A leucine on one strand of the monooxygenase YcnE from Enterobacterales lies at the heart of the site studied here, where a nanobody spans both helices and strands.

Target sequence: MSEVRIVATLIAKPEHKAAIHSAVERVVEPSRQEMGNIQYDLHEEIGHKGTYVFFEVWASQEAVDRHNNTVHFQNFVKEVEGKLETLDIKVLHQIA

Starting nanobody: EVQLVESGGGLVQAGGSLRLSCVASGITIGSNIMAWYRQPPGNERDWVATIIGETTFYADSVKGRFTVSRDNAKNTLYLQMNSLEPEDTATYYCWDINYAIWGQGTLVTVSS

This is the structural model for those sequences.
């Protein structure tokens, strides 16, 4: 099993929507530039302002580990600390 | 072989406390993204808390009552649960997101 597929859902606290929006947008391009990133797409859920969903595909677990240790990801984590109602991360394997 | 093993569950009265442990083997948990989830009887698995490096995130239902921490020397993730309520009754699971593995779960029963 080589590729790693992640769906991450973040729901901003109402008073922090603008800050979270900026943080999730800022992390996208640096993450796409990483070796081993295949897909890194940000979505806002229709009808639920402040709910963000990342679709990510990484070439390997090692690529995910490197991503988690990058400065841009660590800065992102600090930017969102204390500002989320929900943080849900699912790791998936493709079955069809 | 990578394994996560939860322990520390049991029967406790409302208002009481428990400390859950999740011991990892076959990996070093380090700064991995790890989480606690719980599954109440007859219900779906709900998110409880996540730790990324040293930063922690909590579901609103447990904020102020539960604390997640990790001890890298013991390769262990903890969940300290205080002011327990009957609604906290569930099987609690440790989850390492980086390696996509779950523990077996440990049952917490909170009696009124």
């Amino acid at each position: 099993m080589s590729e790693v597929r992640i769906v991450a859902t973040l729901i901003a606290k109402p008073e922090h929507k603008a800050a979270i929006h900026s943080a999730v947008e800022r992390v996208v391009e640096p993450s796409r530039q990483e070796m081993g990133n295949i897909q890194y797409d940000l979505h806002e859920e229709i009808g639920h302002k402040g709910t963000y969903v990342f679709f990510e595909v990484w070439a390997s677990q090692e690529a995910v580990d490197r991503h988690n240790n990058t400065v841009h990801f660590q800065n992102f984590v600090k930017e969102v600390e204390g500002k989320l109602e929900t943080l849900d991360i699912k790791v998936l394997h493709q079955i069809a | 072989e990578v394994q996560l093993v939860e322990s520390g569950g049991g029967l406790v009265q409302a208002g009481g406390s428990l400390r859950l442990s999740c011991v990892a083997s076959g990996i070093t948990i380090g700064s991995n993204i790890m989480a606690w989830y719980r599954q109440p009887p007859g219900n779906e698995r709900d998110w409880v808390a996540t730790i990324i490096g040293e930063t922690t995130f909590y579901a609103d239902s447990v904020k102020g009552r539960f604390t997640v921490s990790r001890d890298n020397a013991k390769n262990t993730l903890y969940l300290q649960m205080n002011s327990l309520e009957p609604e906290d009754t569930a099987t609690y699971y440790c989850w390492d997101i980086n390696y996509a593995i779950w523990g077996q779960g440990t049952l917490v029963t909170v009696s009124s």

Residues are numbered sequentially along each chain, not by an antibody scheme. All structures and outcomes come from computation rather than experiment.

That leucine, the target's Leu87, lies against the binder's Trp47, Thr50 and Phe57. Each step is compared with the reference, the best design so far.

## Step 1: Positions 55 and 57

CDR2 receives glutamate in place of Thr55 and tyrosine in place of Phe57. The variant is predicted to perform far worse than the reference. Both original residues touch the target's Val77 and Glu81, and Phe57 also meets Val80, Leu84 and Leu87. The variant cannot be placed reliably. Repulsion from Glu81 or a buried tyrosine hydroxyl could be responsible.

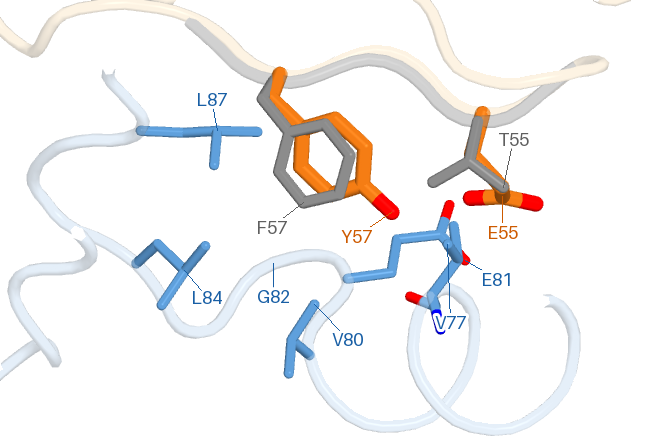
Glu55 and Tyr57 overlaid on the earlier pose near target Val77, Glu81 and Leu87, with old side chains gray, new ones orange and target residues blue. Throughout, dashed lines are the polar contacts of just the one model drawn; the text counts only contacts that most of the models share.

## Step 2: Positions 50 and 97

With phenylalanine in place of Thr50 in CDR2 and tryptophan in place of Ile97 in CDR3, the binder is expected to fall far short of the reference. Thr50 rests on the target's Leu87, and Ile97 on its Ile89 and Val91. No dependable pose emerges, perhaps because one or both rings crowd these strand residues.

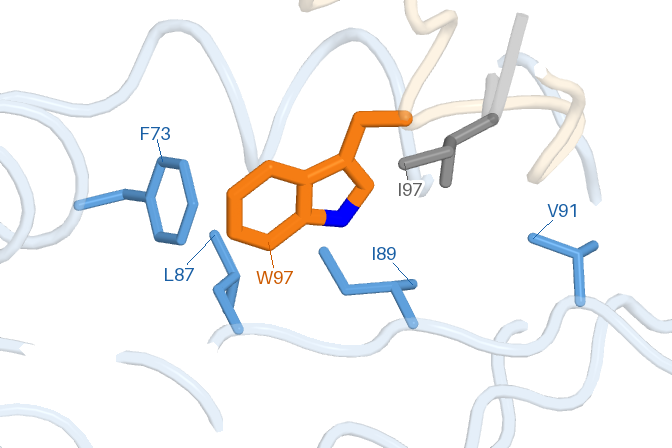
Tryptophan in place of Ile97, with target Phe73, Ile89 and Val91.

## Step 3: Position 50

With glutamine in place of Thr50 alone, the modelled complex forms much less readily. The contact with the target's Leu87 gives way to an uncertain pose. Both replacements tried here are larger than threonine, which suggests that space is tight.

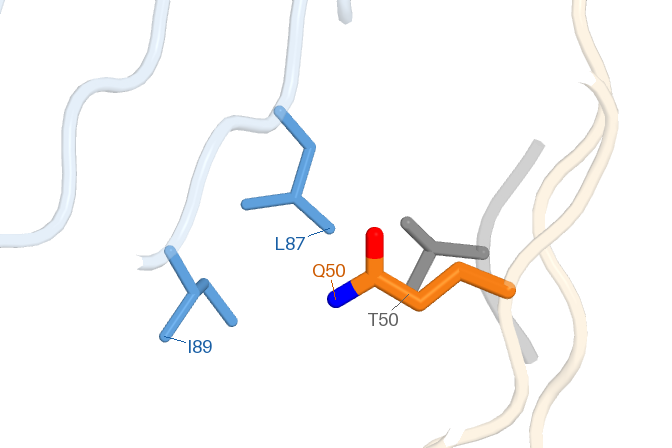
Glutamine in place of Thr50, beside target Leu87 and Ile89.

## Step 4: Position 57

The variant with leucine in place of Phe57 is predicted to perform far worse than the reference. The ring covers a largely nonpolar patch from the target's Val77 to Leu87, whereas leucine yields no settled arrangement. Hydrophobicity alone seems insufficient, and the broad, flat shape probably matters.

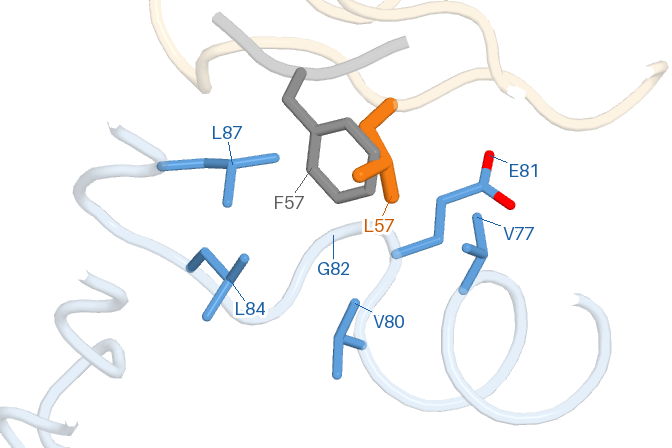
Leucine in place of Phe57, among target Val77, Val80, Leu84 and Leu87.

## Step 5: Positions 33 and 95

The binder with tyrosine in place of both Ile33 in CDR1 and Trp95 in CDR3 underperforms the reference in the prediction. Ile33 lies against the target's Asn68 and Phe73, and Trp95 against Val91. The new pose is uncertain, and either change might disturb this packing.

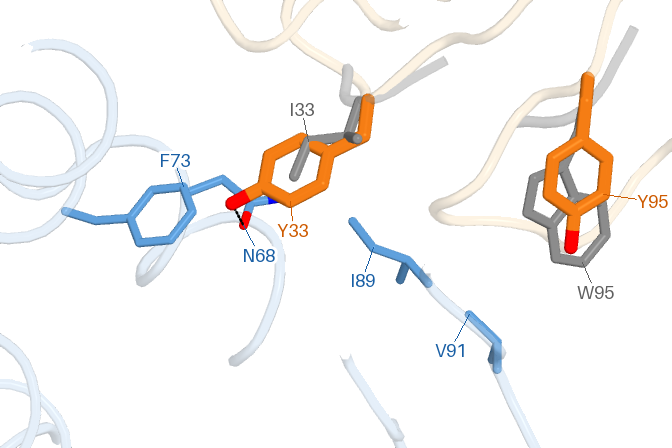
Tyrosines in place of Ile33 and Trp95, with target Asn68, Phe73 and Val91.

## Step 6: Positions 54 and 97

With glycine in place of Glu54 in CDR2 and alanine in place of Ile97, the complex is expected to form less readily. Glu54 has no lasting target contact, while Ile97 covers the target's Ile89 and Val91. The variant has no reliable pose. Glycine may loosen the loop, or alanine may give up packing without offering anything in return.

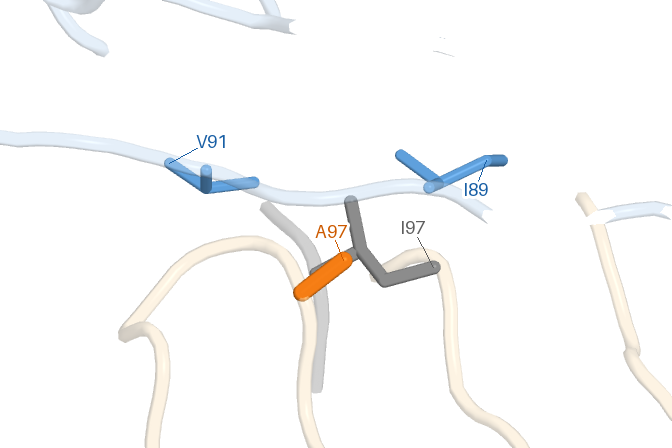
Alanine in place of Ile97, near target Ile89 and Val91.

## Step 7: Position 55

The variant with alanine in place of Thr55 is predicted to perform better than the reference. Alanine keeps threonine's contact with the target's Glu81 but loses Val77, and the binder's Ile33 slips off the target's Asn68. Meanwhile the backbone of the binder's Thr56 gains a hydrogen bond to Glu81. A small, uncharged side chain may let the loop settle against that glutamate. This design becomes the reference.

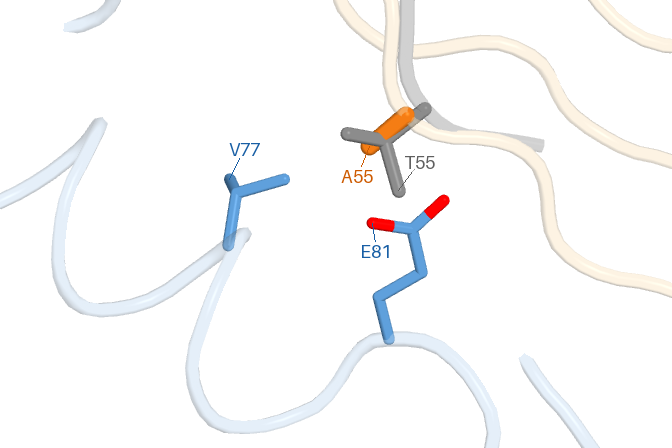
Alanine in place of Thr55, with target Val77 and Glu81.

## Step 8: Position 56

The binder with histidine in place of Thr56 in CDR2 roughly matches the reference in predicted binding. Both residues bond to the target's Glu81 through their backbone, which may explain why the side chain matters little. The change is not kept.

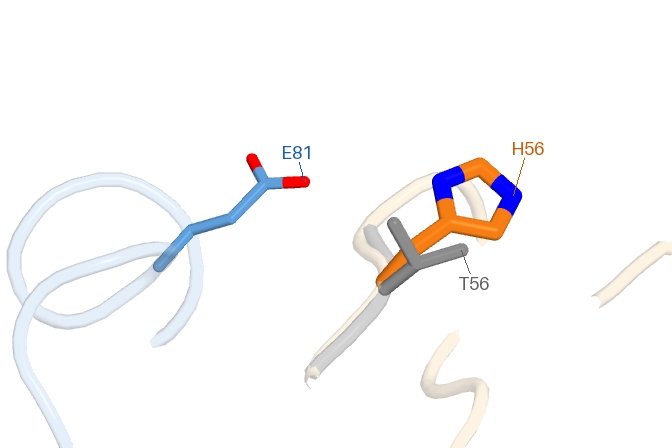
Histidine in place of Thr56, beside target Glu81.

## Step 9: Positions 57 and 98

With lysine in place of Phe57 and alanine in place of Asn98 in CDR3, the modelled complex forms far less readily, and its pose is unresolved. Lysine brings a charge to the ring's nonpolar patch, and alanine cannot reproduce the side-chain hydrogen bond from Asn98 to the target's Asp65. Either could be costly.

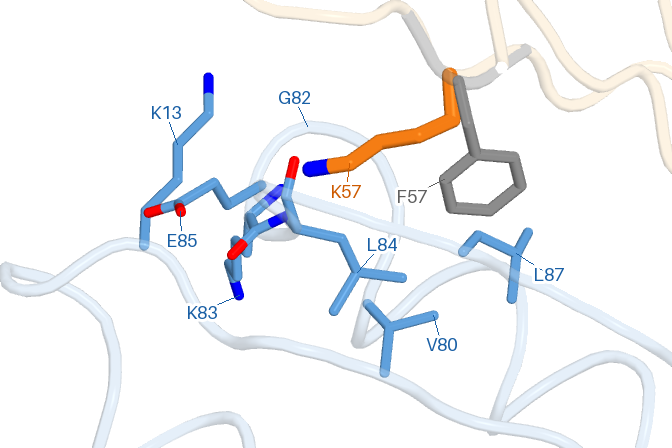
Lysine in place of Phe57, overlaid on the earlier pose near target Val80, Leu84 and Leu87.

## Step 10: Positions 31 and 57

The variant with asparagine in place of both Ser31 in CDR1 and Phe57 is predicted to perform much worse than the reference. Ser31 only grazes the target's Asn69, whereas Phe57 packs extensively. No trustworthy pose remains. Given step 4, loss of the ring is the likelier cause, though the changes are not separated.

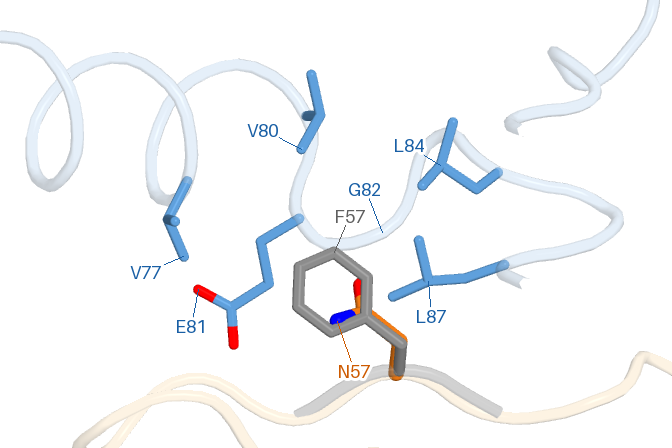
Asparagine in place of Phe57, overlaid on the earlier pose near target Val77, Val80 and Leu87.

## Step 11: Positions 56 and 98

The binder with histidine in place of Thr56 and serine in place of Asn98 is expected to outbind the reference. His56 preserves the backbone bond to the target's Glu81. Ser98, like asparagine, bonds to the target's Asp65, and its backbone now also bonds to Gln61. Since histidine alone is neutral in step 8, serine probably supplies the gain, perhaps by drawing CDR3 closer to the helix. Both changes enter the reference.

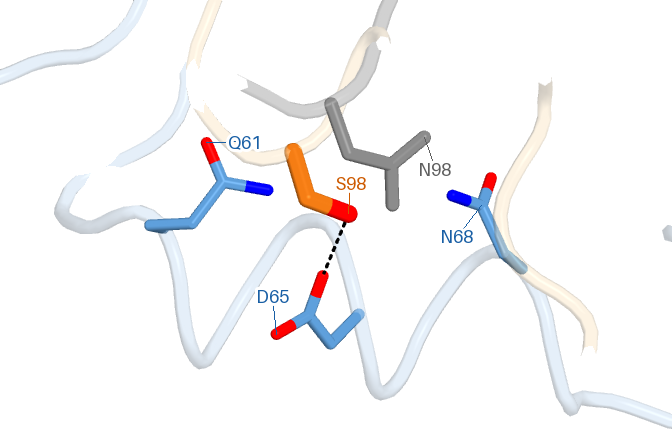
Serine in place of Asn98, with target Gln61, Asp65 and Asn68.

## Step 12: Positions 57 and 97

With serine in place of Phe57 and leucine in place of Ile97, the complex is predicted to form much less readily. Neither the ring's packing around the target's Leu87 nor isoleucine's on Ile89 and Val91 has a reliable counterpart in the variant. Serine is probably too small and polar for the ring's patch, and leucine's own effect is unknown.

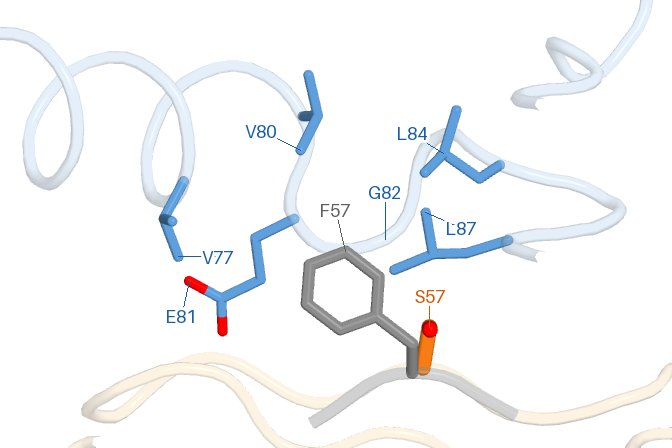
Serine in place of Phe57, among target Val77, Val80, Leu84 and Leu87.

## Step 13: Position 52

The variant with arginine in place of Ile52 in CDR2 performs far worse than the reference in the calculation. Isoleucine nestles against the target's Phe73 and Val77, while arginine leaves the pose undetermined. A long, charged side chain apparently fits poorly on this hydrophobic helix face.

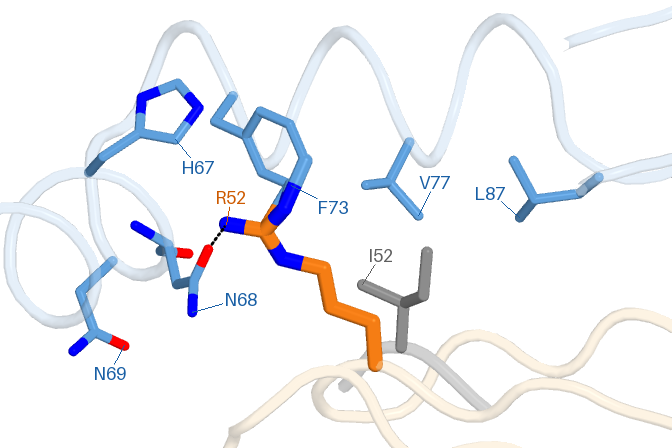
Arginine in place of Ile52, near target Phe73 and Val77.

## Step 14: Positions 57 and 100

The binder with lysine in place of Phe57 and phenylalanine in place of Ala100 in CDR3 is predicted to trail the reference badly. Ala100 touches the target's Val91, and the variant has no clear pose. Losing the ring at 57 could suffice to explain this, so little is learned about position 100.

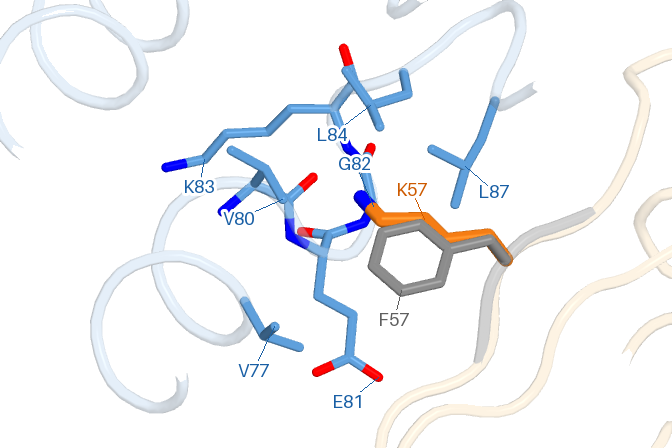
Lysine in place of Phe57, overlaid on the earlier pose near target Val77, Glu81 and Leu87.

## Step 15: Position 97

With glutamate in place of Ile97, the complex is expected to form far more readily. Packing on the target's Ile89 and Val91 is exchanged for a hydrogen bond to its Asn68. The carboxylate can accept a bond from that amide, as the tryptophan, alanine and leucine side chains tried earlier cannot, so the position seems to reward a polar partner for the helix. This design becomes the reference.

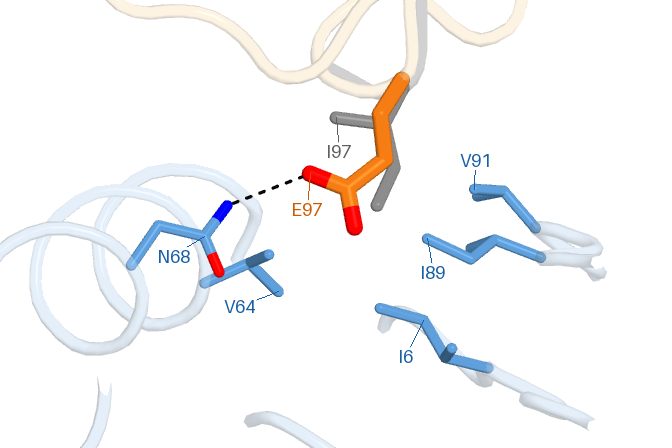
Glutamate in place of Ile97, with target Asn68, Ile89 and Val91.

## Step 16: Positions 57 and 58

The variant with tyrosine in place of Phe57 and phenylalanine in place of Tyr58, both in CDR2, is predicted to perform far worse than the reference. Tyr58 merely brushes the target's Leu84, while Phe57 covers the nonpolar patch. The pose becomes uncertain. As in step 1, a hydroxyl at 57 is a plausible cause, but it is never tested alone.

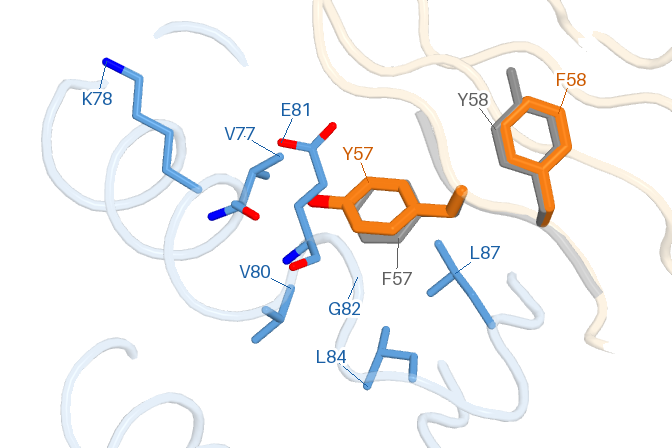
Tyr57 and Phe58 overlaid on the earlier pose near target Val80, Leu84 and Leu87.

## What the target wants

The best design is that of step 15, carrying Ala55, His56, Glu97 and Ser98. It has a confidently modelled interface and is predicted to bind far better than the start.

Final nanobody: EVQLVESGGGLVQAGGSLRLSCVASGITIGSNIMAWYRQPPGNERDWVATIIGEAHFYADSVKGRFTVSRDNAKNTLYLQMNSLEPEDTATYYCWDESYAIWGQGTLVTVSS

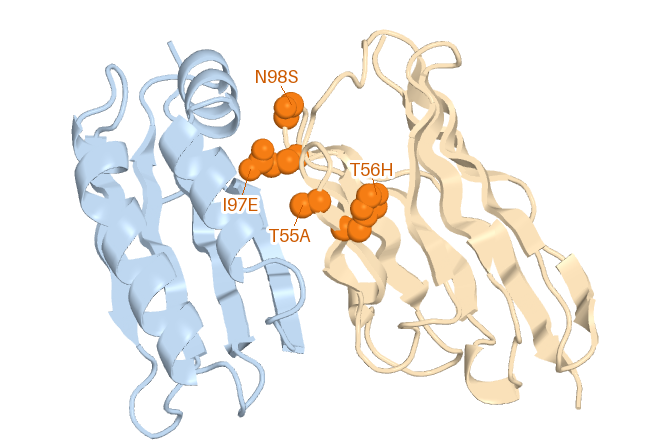
The final complex, with the target pale blue, the binder pale orange and side chains that differ from the start as orange spheres.

In CDR2, the predictions favor phenylalanine at 57 over the target's Val77, Val80, Leu84 and Leu87, a compact residue at 50 and a hydrophobic one at 52. They favor a small residue at 55, with the backbone of 56 bonding to the target's Glu81. In CDR3, they favor polar partners for the target's helix: glutamate at 97 for Asn68, and probably serine at 98 for Gln61 and Asp65.

The binder's Ile33, Trp95 and Ala100 together cover the target's Phe73, Ile89 and Val91, though none is changed alone. In the framework, Trp47 lies on the target's Leu87, Tyr37 bonds to Asp88 and Asp60 forms a salt bridge with Lys13, all untested.

The predictions argue against larger side chains at 50, arginine at 52 and, most consistently, giving up Phe57.